# Substitutions in a nanobody against RsmD

The target is the 16S rRNA (guanine(966)-N(2))-methyltransferase RsmD from unclassified Candidatus Melainabacteria.

Target sequence: MYIIGGKLKGRKLANCKIGSIRPAMALVRKSIFDTLKDFVVNASILDLCAGSGALGIEALSRGAGDLTLVDSNKDAIKLIYKNLELCKLKAKVVFGKLPKVLNKIDVKNKSFNLIFLDPPYGRSDFIENVLKVLILNKLIAKDGLISIESEEKCNFLLPGELQLYKEKKYGNTRVTFLKQVII

Starting nanobody, numbered sequentially: QVQLVESGGGLVQAGDSLRLSCAASGRTDGILAMGWFRQALGKEREFVAVIILVIDKTYYTDSVKGRFTISRDNAKNTVYLQMNSLKPEDTAVYYCARFDPINYGGIINPEDVAYWGQGTQVTVSS

Predicted complex (target, then binder):
Amino acid sequence: MYIIGGKLKGRKLANCKIGSIRPAMALVRKSIFDTLKDFVVNASILDLCAGSGALGIEALSRGAGDLTLVDSNKDAIKLIYKNLELCKLKAKVVFGKLPKVLNKIDVKNKSFNLIFLDPPYGRSDFIENVLKVLILNKLIAKDGLISIESEEKCNFLLPGELQLYKEKKYGNTRVTFLKQVII
Amino acid sequence: QVQLVESGGGLVQAGDSLRLSCAASGRTDGILAMGWFRQALGKEREFVAVIILVIDKTYYTDSVKGRFTISRDNAKNTVYLQMNSLKPEDTAVYYCARFDPINYGGIINPEDVAYWGQGTQVTVSS
Repeated sequence: MYIIGGKLKGRKLANCKIGSIRPAMALVRKSIFDTLKDFVVNASILDLCAGSGALGIEALSRGAGDLTLVDSNKDAIKLIYKNLELCKLKAKVVFGKLPKVLNKIDVKNKSFNLIFLDPPYGRSDFIENVLKVLILNKLIAKDGLISIESEEKCNFLLPGELQLYKEKKYGNTRVTFLKQVII
Repeated sequence: QVQLVESGGGLVQAGDSLRLSCAASGRTDGILAMGWFRQALGKEREFVAVIILVIDKTYYTDSVKGRFTISRDNAKNTVYLQMNSLKPEDTAVYYCARFDPINYGGIINPEDVAYWGQGTQVTVSS
């Protein structure tokens, strides 16, 4: 798995031994950041279900201001630390289960310009609960975007505070970009 | 709030060993790391060692590698710093530190620390 763009372009990341790097995954990551463009520059990034940290690290490579990575799997946490070390990057790493762990992130009134959610077994009720807690804890910056990766057939409801910004499809994968409703 | 209580400091001679202990009270969900900084007279606090508790990964500053070992007990609420082959340059106040969450990818700085202990004096005479 390789960083696609920015100052770390071409840097190899460690990955899980399960499965190989697929062209569709690299295409999805490229398309996400082609959609985000300069929005990532100086942004505060929250990477939920971070896995290897590839999305969050890509954002830092492209000029993000800071990164917080969240995962409940110890093997993912090991992989995140390895990849941060390989890239000589600083990021906050949080071990805990969504959505409960989000209550710890808001201690200092922190909000995020860009939030990635790519759950490994993304059910509509899980996604809806995470979105609800993000709103309740005021973790979404005023101009914030949420990027949600799900199966195309996963139909989750939007809270009234959020609206669709963009949607992209890649085979059975859908990426949904949400923003706050302007009041 | 989290409280950190250090013990084990003292006056020793060069070549001696000491073991520092840090007992933590309170806990937070997420990644928990604990470590040690030291501050010699007239100098800035500097990083010594850290353990990332969830994965038992350790990091050391170069000047203590091979001499100091950070570890923890099975209860996860106490960390230790075993200091072997002590040198006069190791003389400092040693502070326990707790990170929540931890920054990685460079020099671990005092501003990355969430909670400090009160410190324990280690004095190494020649």

No experiments stand behind these structures or binding outcomes; all are predictions.

## G105R

With G105R in place, the binder is predicted to fall far short of the starting design. Gly105 in CDR3 grazes target Leu84 and Lys88 to Lys90, whereas the variant cannot be placed reliably. A bulky cation probably fits poorly beside these lysines.

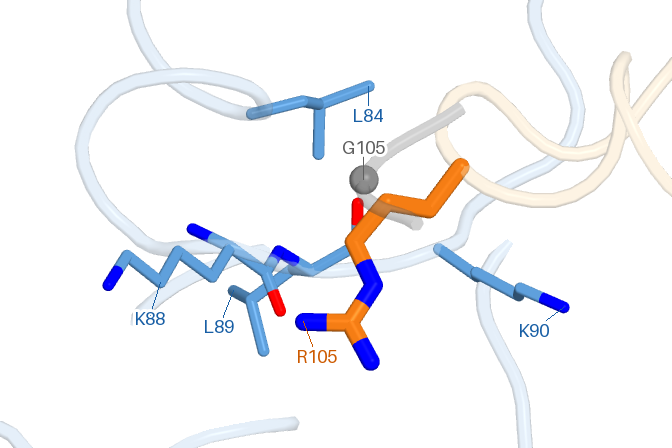
G105R laid onto the earlier pose, old residue gray and new orange, with target Leu84, Lys88, Leu89 and Lys90 in blue. Each close-up shows one of several predicted models, with close polar atoms joined by dashes; a bond that most other predictions lack is treated as absent in the text.

## I102L

The I102L variant is predicted to engage the target more strongly, and becomes the working design. In CDR3, Ile102 rests against target Tyr81; Leu102 instead makes a main-chain hydrogen bond with target Val93, and binder Val54 picks up target Ile77. Removing the β-branch may help the loop pair with the target strand.

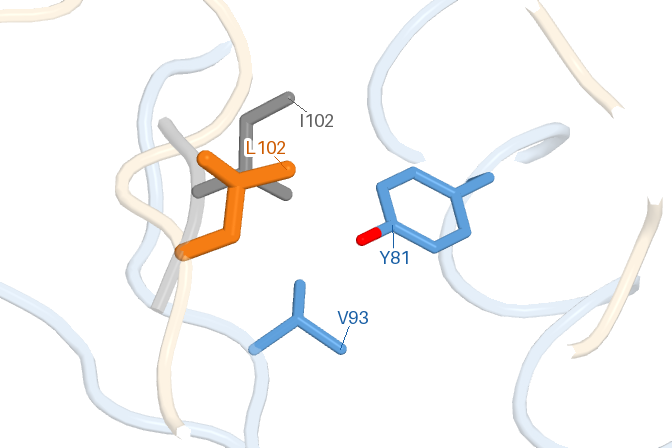
I102L with target Tyr81 and Val93.

## T28R+K57R

On trying T28R+K57R, modelled binding drops sharply. Thr28 in CDR1 has no lasting contact, while Lys57 in CDR2 forms a salt bridge with target Glu85. The variant has no dependable pose. Added positive charge or an altered bridge could be responsible.

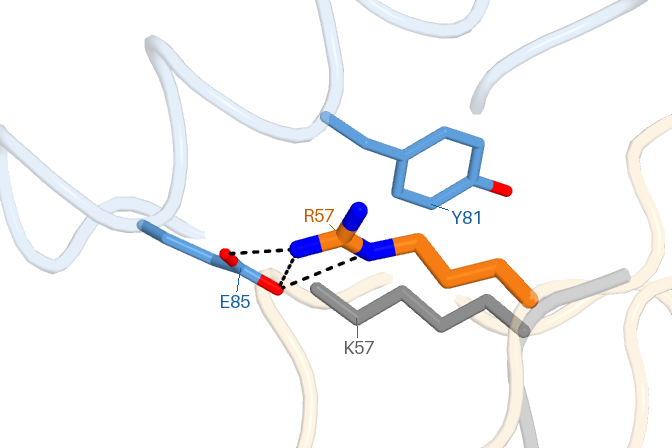
K57R with target Tyr81 and Glu85.

## D29E+N103D

With D29E+N103D, the binder is predicted to underperform the working design badly. Asp29 in CDR1 brushes target Lys100 and Lys104, and Asn103 in CDR3 brushes target Ala91 and Lys92. Acids look reasonable near these lysines, so the contacts do not explain why no clear pose emerges.

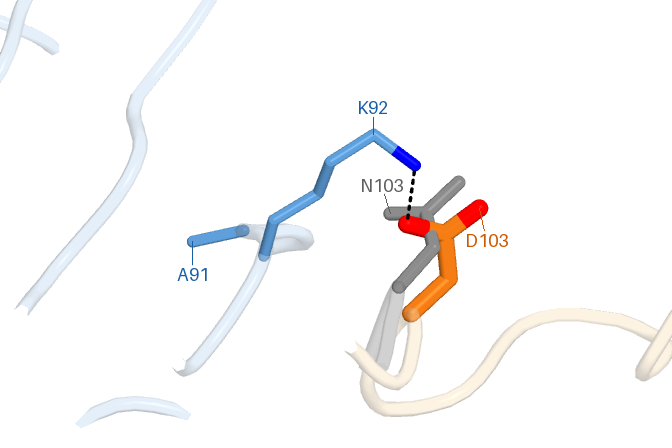
N103D with target Ala91 and Lys92.

## D100E

The D100E variant is predicted to engage far less strongly than the working design. Asp100 in CDR3 lies against target Lys104, but with glutamate the binder's placement is uncertain. Charge is unchanged, so the extra length presumably sits poorly in the loop as it stands.

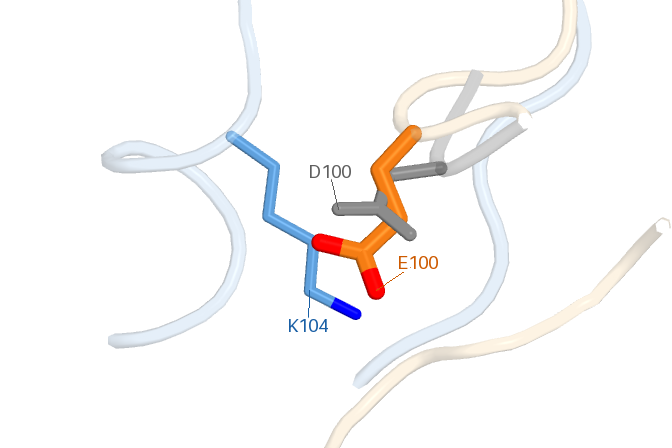
D100E laid onto the earlier pose, with target Lys104.

## G106S

With G106S, computed binding falls steeply. Gly106 in CDR3 only skims target Lys90, and the serine variant finds no convincing pose. The loop may rely on glycine's backbone freedom here.

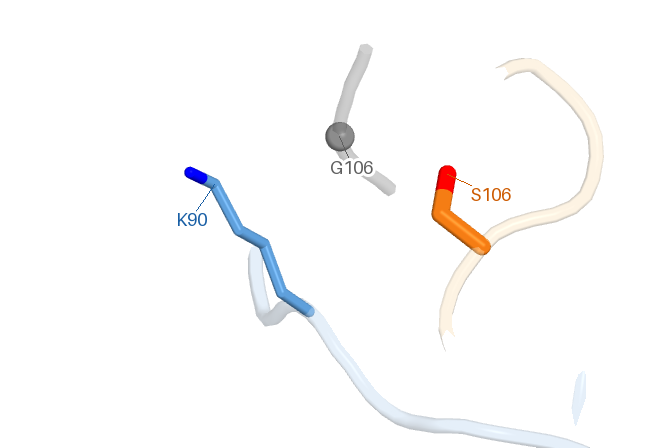
G106S laid onto the earlier pose, with target Lys90.

## L32I+V54I+P101M

With L32I+V54I+P101M in place, the binder is predicted to outperform the working design, and all three carry forward. In CDR1, Ile32 keeps target Val93 and Phe95 and adds Tyr81. In CDR2, Ile54 trades target Lys74 for Lys78 while holding Ile77 and Phe95. In CDR3, Met101 retains target Lys92 and Val94 and reaches Val107.

Binder Asp100 also gains a salt bridge to target Lys104, while binder Tyr104 loses a hydrogen bond to target Glu85. Fuller hydrophobic packing is a plausible cause, though no single substitution can take the credit.

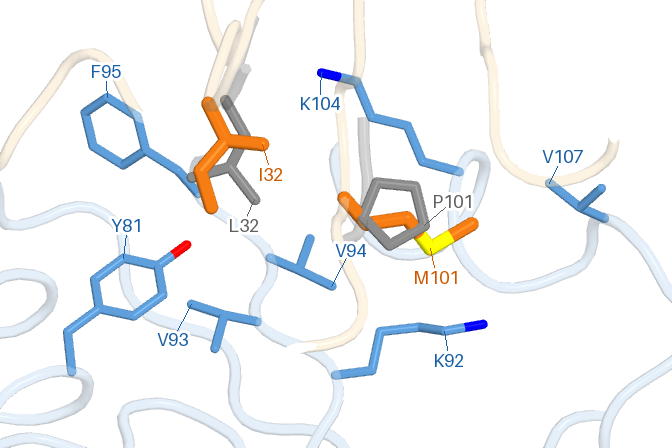
P101M and L32I with target Tyr81, Lys92 to Phe95, Lys104 and Val107.

## D100E, alongside Met101

This time the D100E variant is predicted to engage far more strongly than the working design, and it is kept. Glu100 preserves the salt bridge to target Lys104 and adds a main-chain hydrogen bond with target Phe95. Binder Ile54 gains target Lys74, although binder Arg27 now approaches the like-charged target Lys104.

The same substitution fared badly before the preceding three went in. My guess is that replacing binder Pro101 frees the backbone to extend the strand pairing, but that change is not isolated.

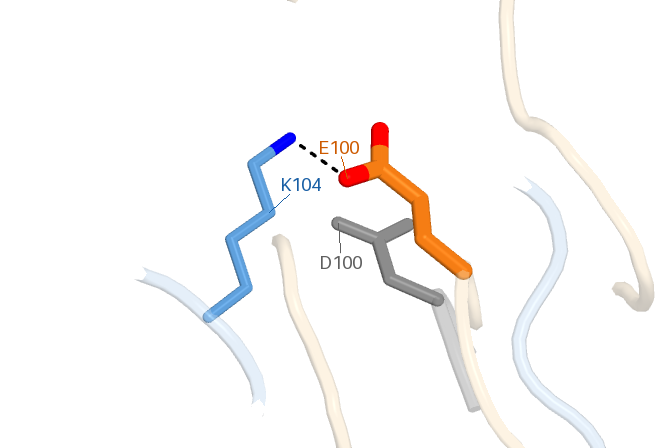
D100E with target Lys104.

## I54D+N103H+G105R

On trying I54D+N103H+G105R, modelled binding drops heavily, leaving no trustworthy pose. Binder Ile54 had covered target Lys74, Ile77, Lys78 and Phe95, while binder Asn103 and Gly105 made only glancing contacts. A carboxylate probably suits that partly hydrophobic patch poorly, and G105R has already done badly alone.

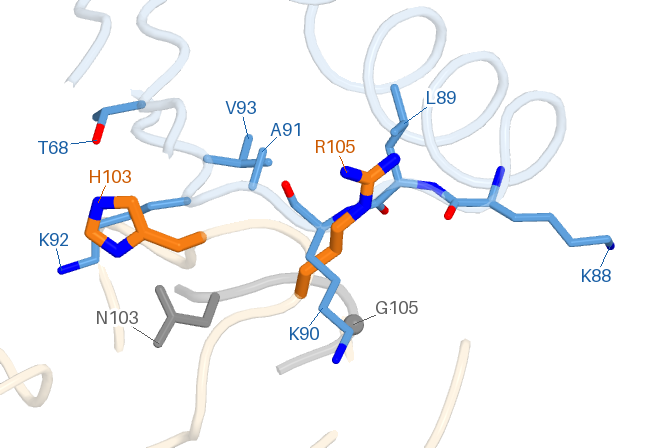
G105R and N103H laid onto the earlier pose, with target Thr68 and Lys88 to Val93.

## G30L+Y104W

With G30L+Y104W, the binder is predicted to trail the working design by a wide margin. In CDR3, Trp104 keeps tyrosine's packing against target Tyr81, Leu84 and Glu85 and its main-chain bond to Ala91. Position 30 in CDR1 swaps a faint contact with target Phe95 for one with Lys104. Binder Ile32 loses target Val93, and binder Arg27 shifts from target Lys104 toward Lys100. Added bulk may displace CDR1, though these changes hardly explain so large a loss.

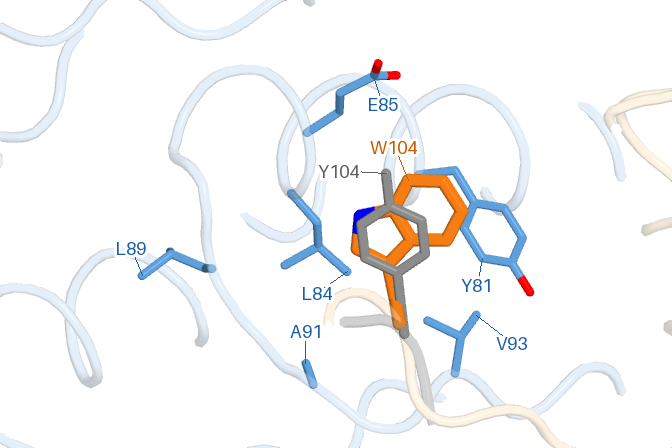
Y104W with target Tyr81, Leu84, Glu85 and Ala91.

## L102K+N103Q

The L102K+N103Q variant is predicted to bind much more weakly than the working design. Binder Leu102 had paired with the backbone of target Val93, with binder Asn103 just reaching target Ala91 and Lys92; now no reliable pose appears. Another lysine may be unwelcome on this basic surface.

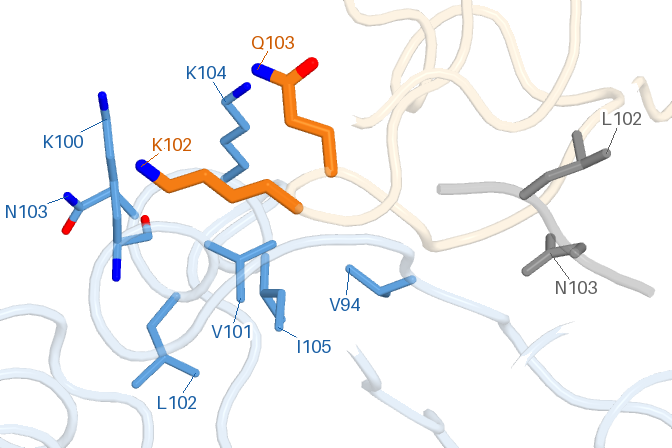
L102K+N103Q laid onto the earlier pose, with target Val94 and Lys100 to Ile105.

## I32L+M101Q

With I32L+M101Q, modelled binding rises, and this becomes the working design. The restored Leu32 holds target Val93 and Phe95 plus Tyr81, which Ile32 had ceased to contact. Gln101 keeps target Val94 and exchanges methionine's packing against target Lys92, Lys104 and Val107 for a hydrogen bond to the Lys104 backbone. Binder Ile54 loses target Lys74. A well-placed amide may outweigh the lost packing, though the leucine could contribute too.

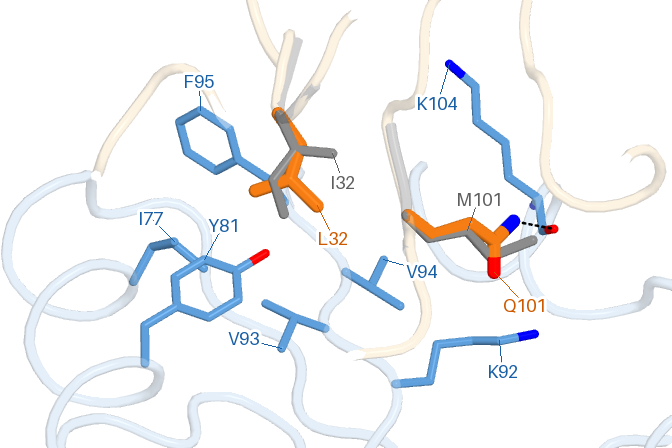
M101Q and I32L with target Tyr81, Lys92 to Phe95 and Lys104.

## I55G+G105S

With I55G+G105S in place, the binder is predicted to do far worse than the working design, and its pose is unresolved. Ile55 in CDR2 had leaned on target Lys78 and Tyr81, and the backbone of binder Gly105 had come to hydrogen-bond with target Lys90. Either lost packing or a constrained turn could account for this.

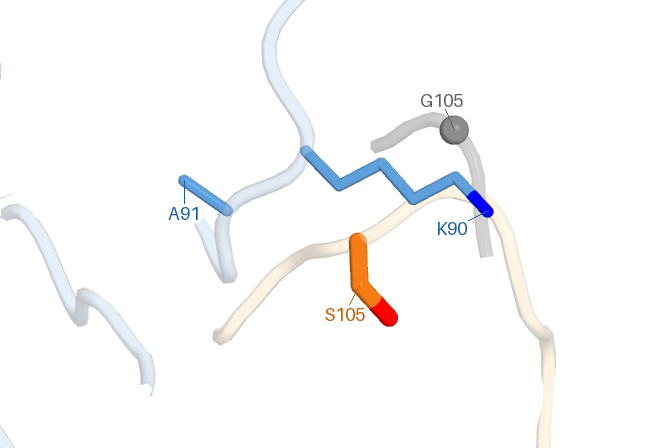
G105S laid onto the earlier pose, with target Lys90 and Ala91.

## L32W

The L32W variant is predicted to engage far less strongly than the working design. Trp32 meets the same target Tyr81, Val93 and Phe95, and binder Gln101 gains target Lys92. However, binder Glu100 loses its main-chain bond to target Phe95, and binder Ile54 loses target Lys78. The indole probably wedges its neighbours away.

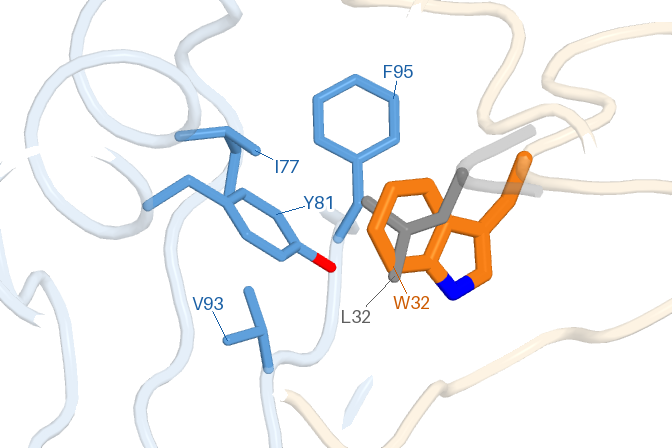
L32W with target Ile77, Tyr81, Val93 and Phe95.

## I54V+Q101E+N103D

On trying I54V+Q101E+N103D, computed binding drops steeply. Binder Glu101 and Asp103 both form salt bridges with target Lys92, but position 101 gives up its hydrogen bond to the target Lys104 backbone, and binder Val54 trades target Phe95 for Lys74. The new ion pairs apparently cannot repay those losses.

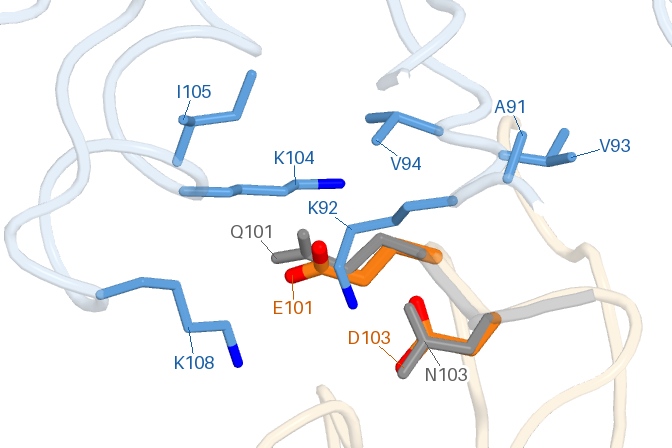
Q101E and N103D with target Ala91 to Val94 and Lys104.

## I54A+E100N

With I54A+E100N, the binder is predicted to fall well behind the working design. Ala54 loses target Phe95 and scarcely reaches Ile77 and Lys78. Asn100 retains the main-chain bond to target Phe95 but lacks the salt bridge to Lys104. Both packing and charge plausibly contribute to this large loss.

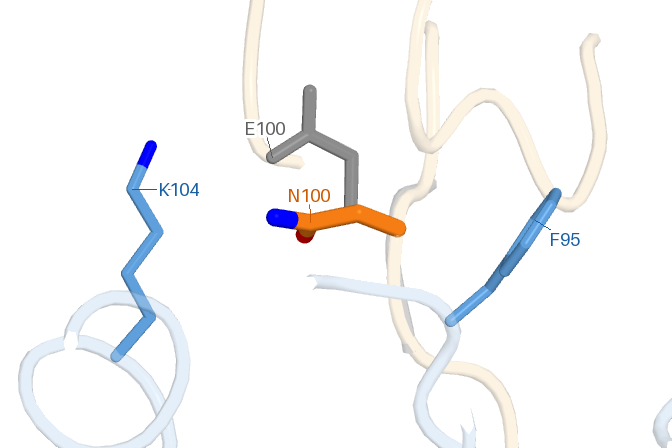
E100N with target Phe95 and Lys104.

## G106E

The G106E variant is predicted to engage less strongly than the working design, a milder loss than the preceding ones. Glu106 lies against target Lys90 more fully than glycine does, but forms no salt bridge. Binder Gly105 loses its hydrogen bond to that lysine, and binder Lys57 its bridge to target Glu85, suggesting a shifted turn.

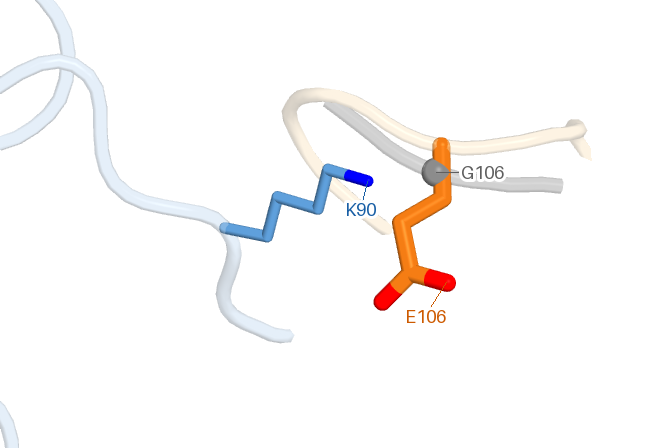
G106E with target Lys90.

## G30N+L102F

With G30N+L102F, modelled binding drops sharply. Asn30 makes firmer contact with target Phe95 than glycine does, and Phe102 keeps the main-chain bond to target Val93. Binder Ile54 regains target Lys74, but binder Leu32 loses target Val93 and binder Gly105 its bond to target Lys90. Larger side chains may again disturb the surrounding fit.

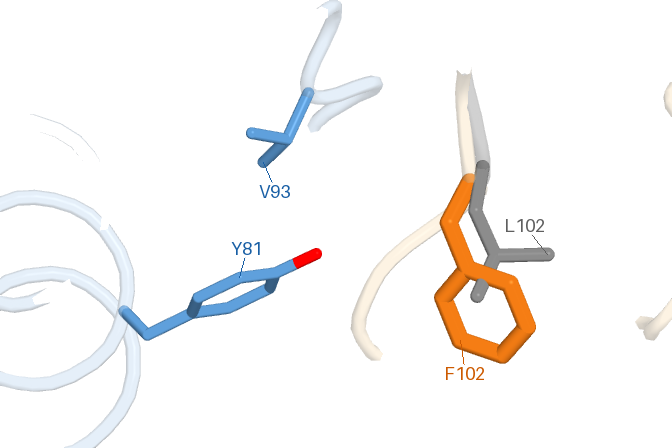
L102F with target Tyr81 and Val93.

## What this target wants

The best design overall comes from the I32L+M101Q step and differs from the start by V54I+D100E+P101Q+I102L. It is predicted to bind far better than the start, with a confidently modelled interface.

Final sequence: QVQLVESGGGLVQAGDSLRLSCAASGRTDGILAMGWFRQALGKEREFVAVIILIIDKTYYTDSVKGRFTISRDNAKNTVYLQMNSLKPEDTAVYYCARFEQLNYGGIINPEDVAYWGQGTQVTVSS

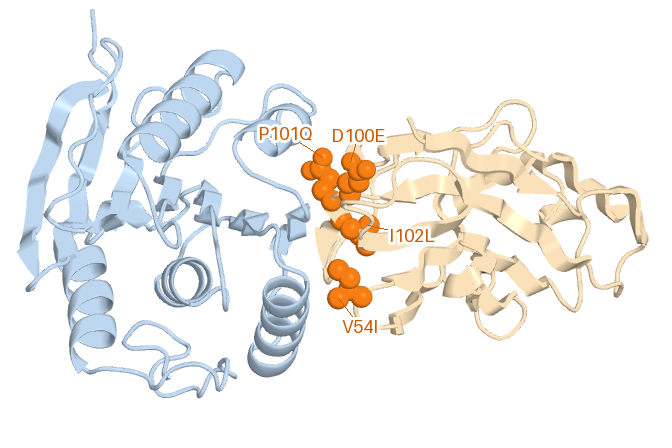
The final complex, target pale blue and binder pale orange, with side chains that differ from the start as orange spheres.

The predictions favor a CDR3 that pairs with the target strand, backbone to backbone: binder Glu100 with target Phe95, Leu102 with Val93, and Tyr104 with Ala91. Leucine is preferred to isoleucine at 102. Glutamate at 100 bridges to target Lys104, but helps only in the later background lacking Pro101. Glutamine at 101 offers an amide to that lysine's backbone.

They also favor medium-sized aliphatic side chains at binder positions 32, 52, 54 and 55, covering target Ile77, Lys78, Tyr81, Val93 and Phe95, with binder Tyr104 against the target helix. Around this core, binder Lys57, Glu111 and Asp112 pair with target Glu85, Lys108 and Lys92, respectively.

The predictions argue against replacing binder Gly105 or Gly106, or putting tryptophan at 32. Less certainly, since these substitutions came in combinations, they disfavor shrinking 54 or 55, enlarging 30, 102 or 104, replacing Asn103, and adding positive charge near the target's lysines. On this surface, a new side-chain contact that costs a backbone hydrogen bond is predicted to be a poor trade.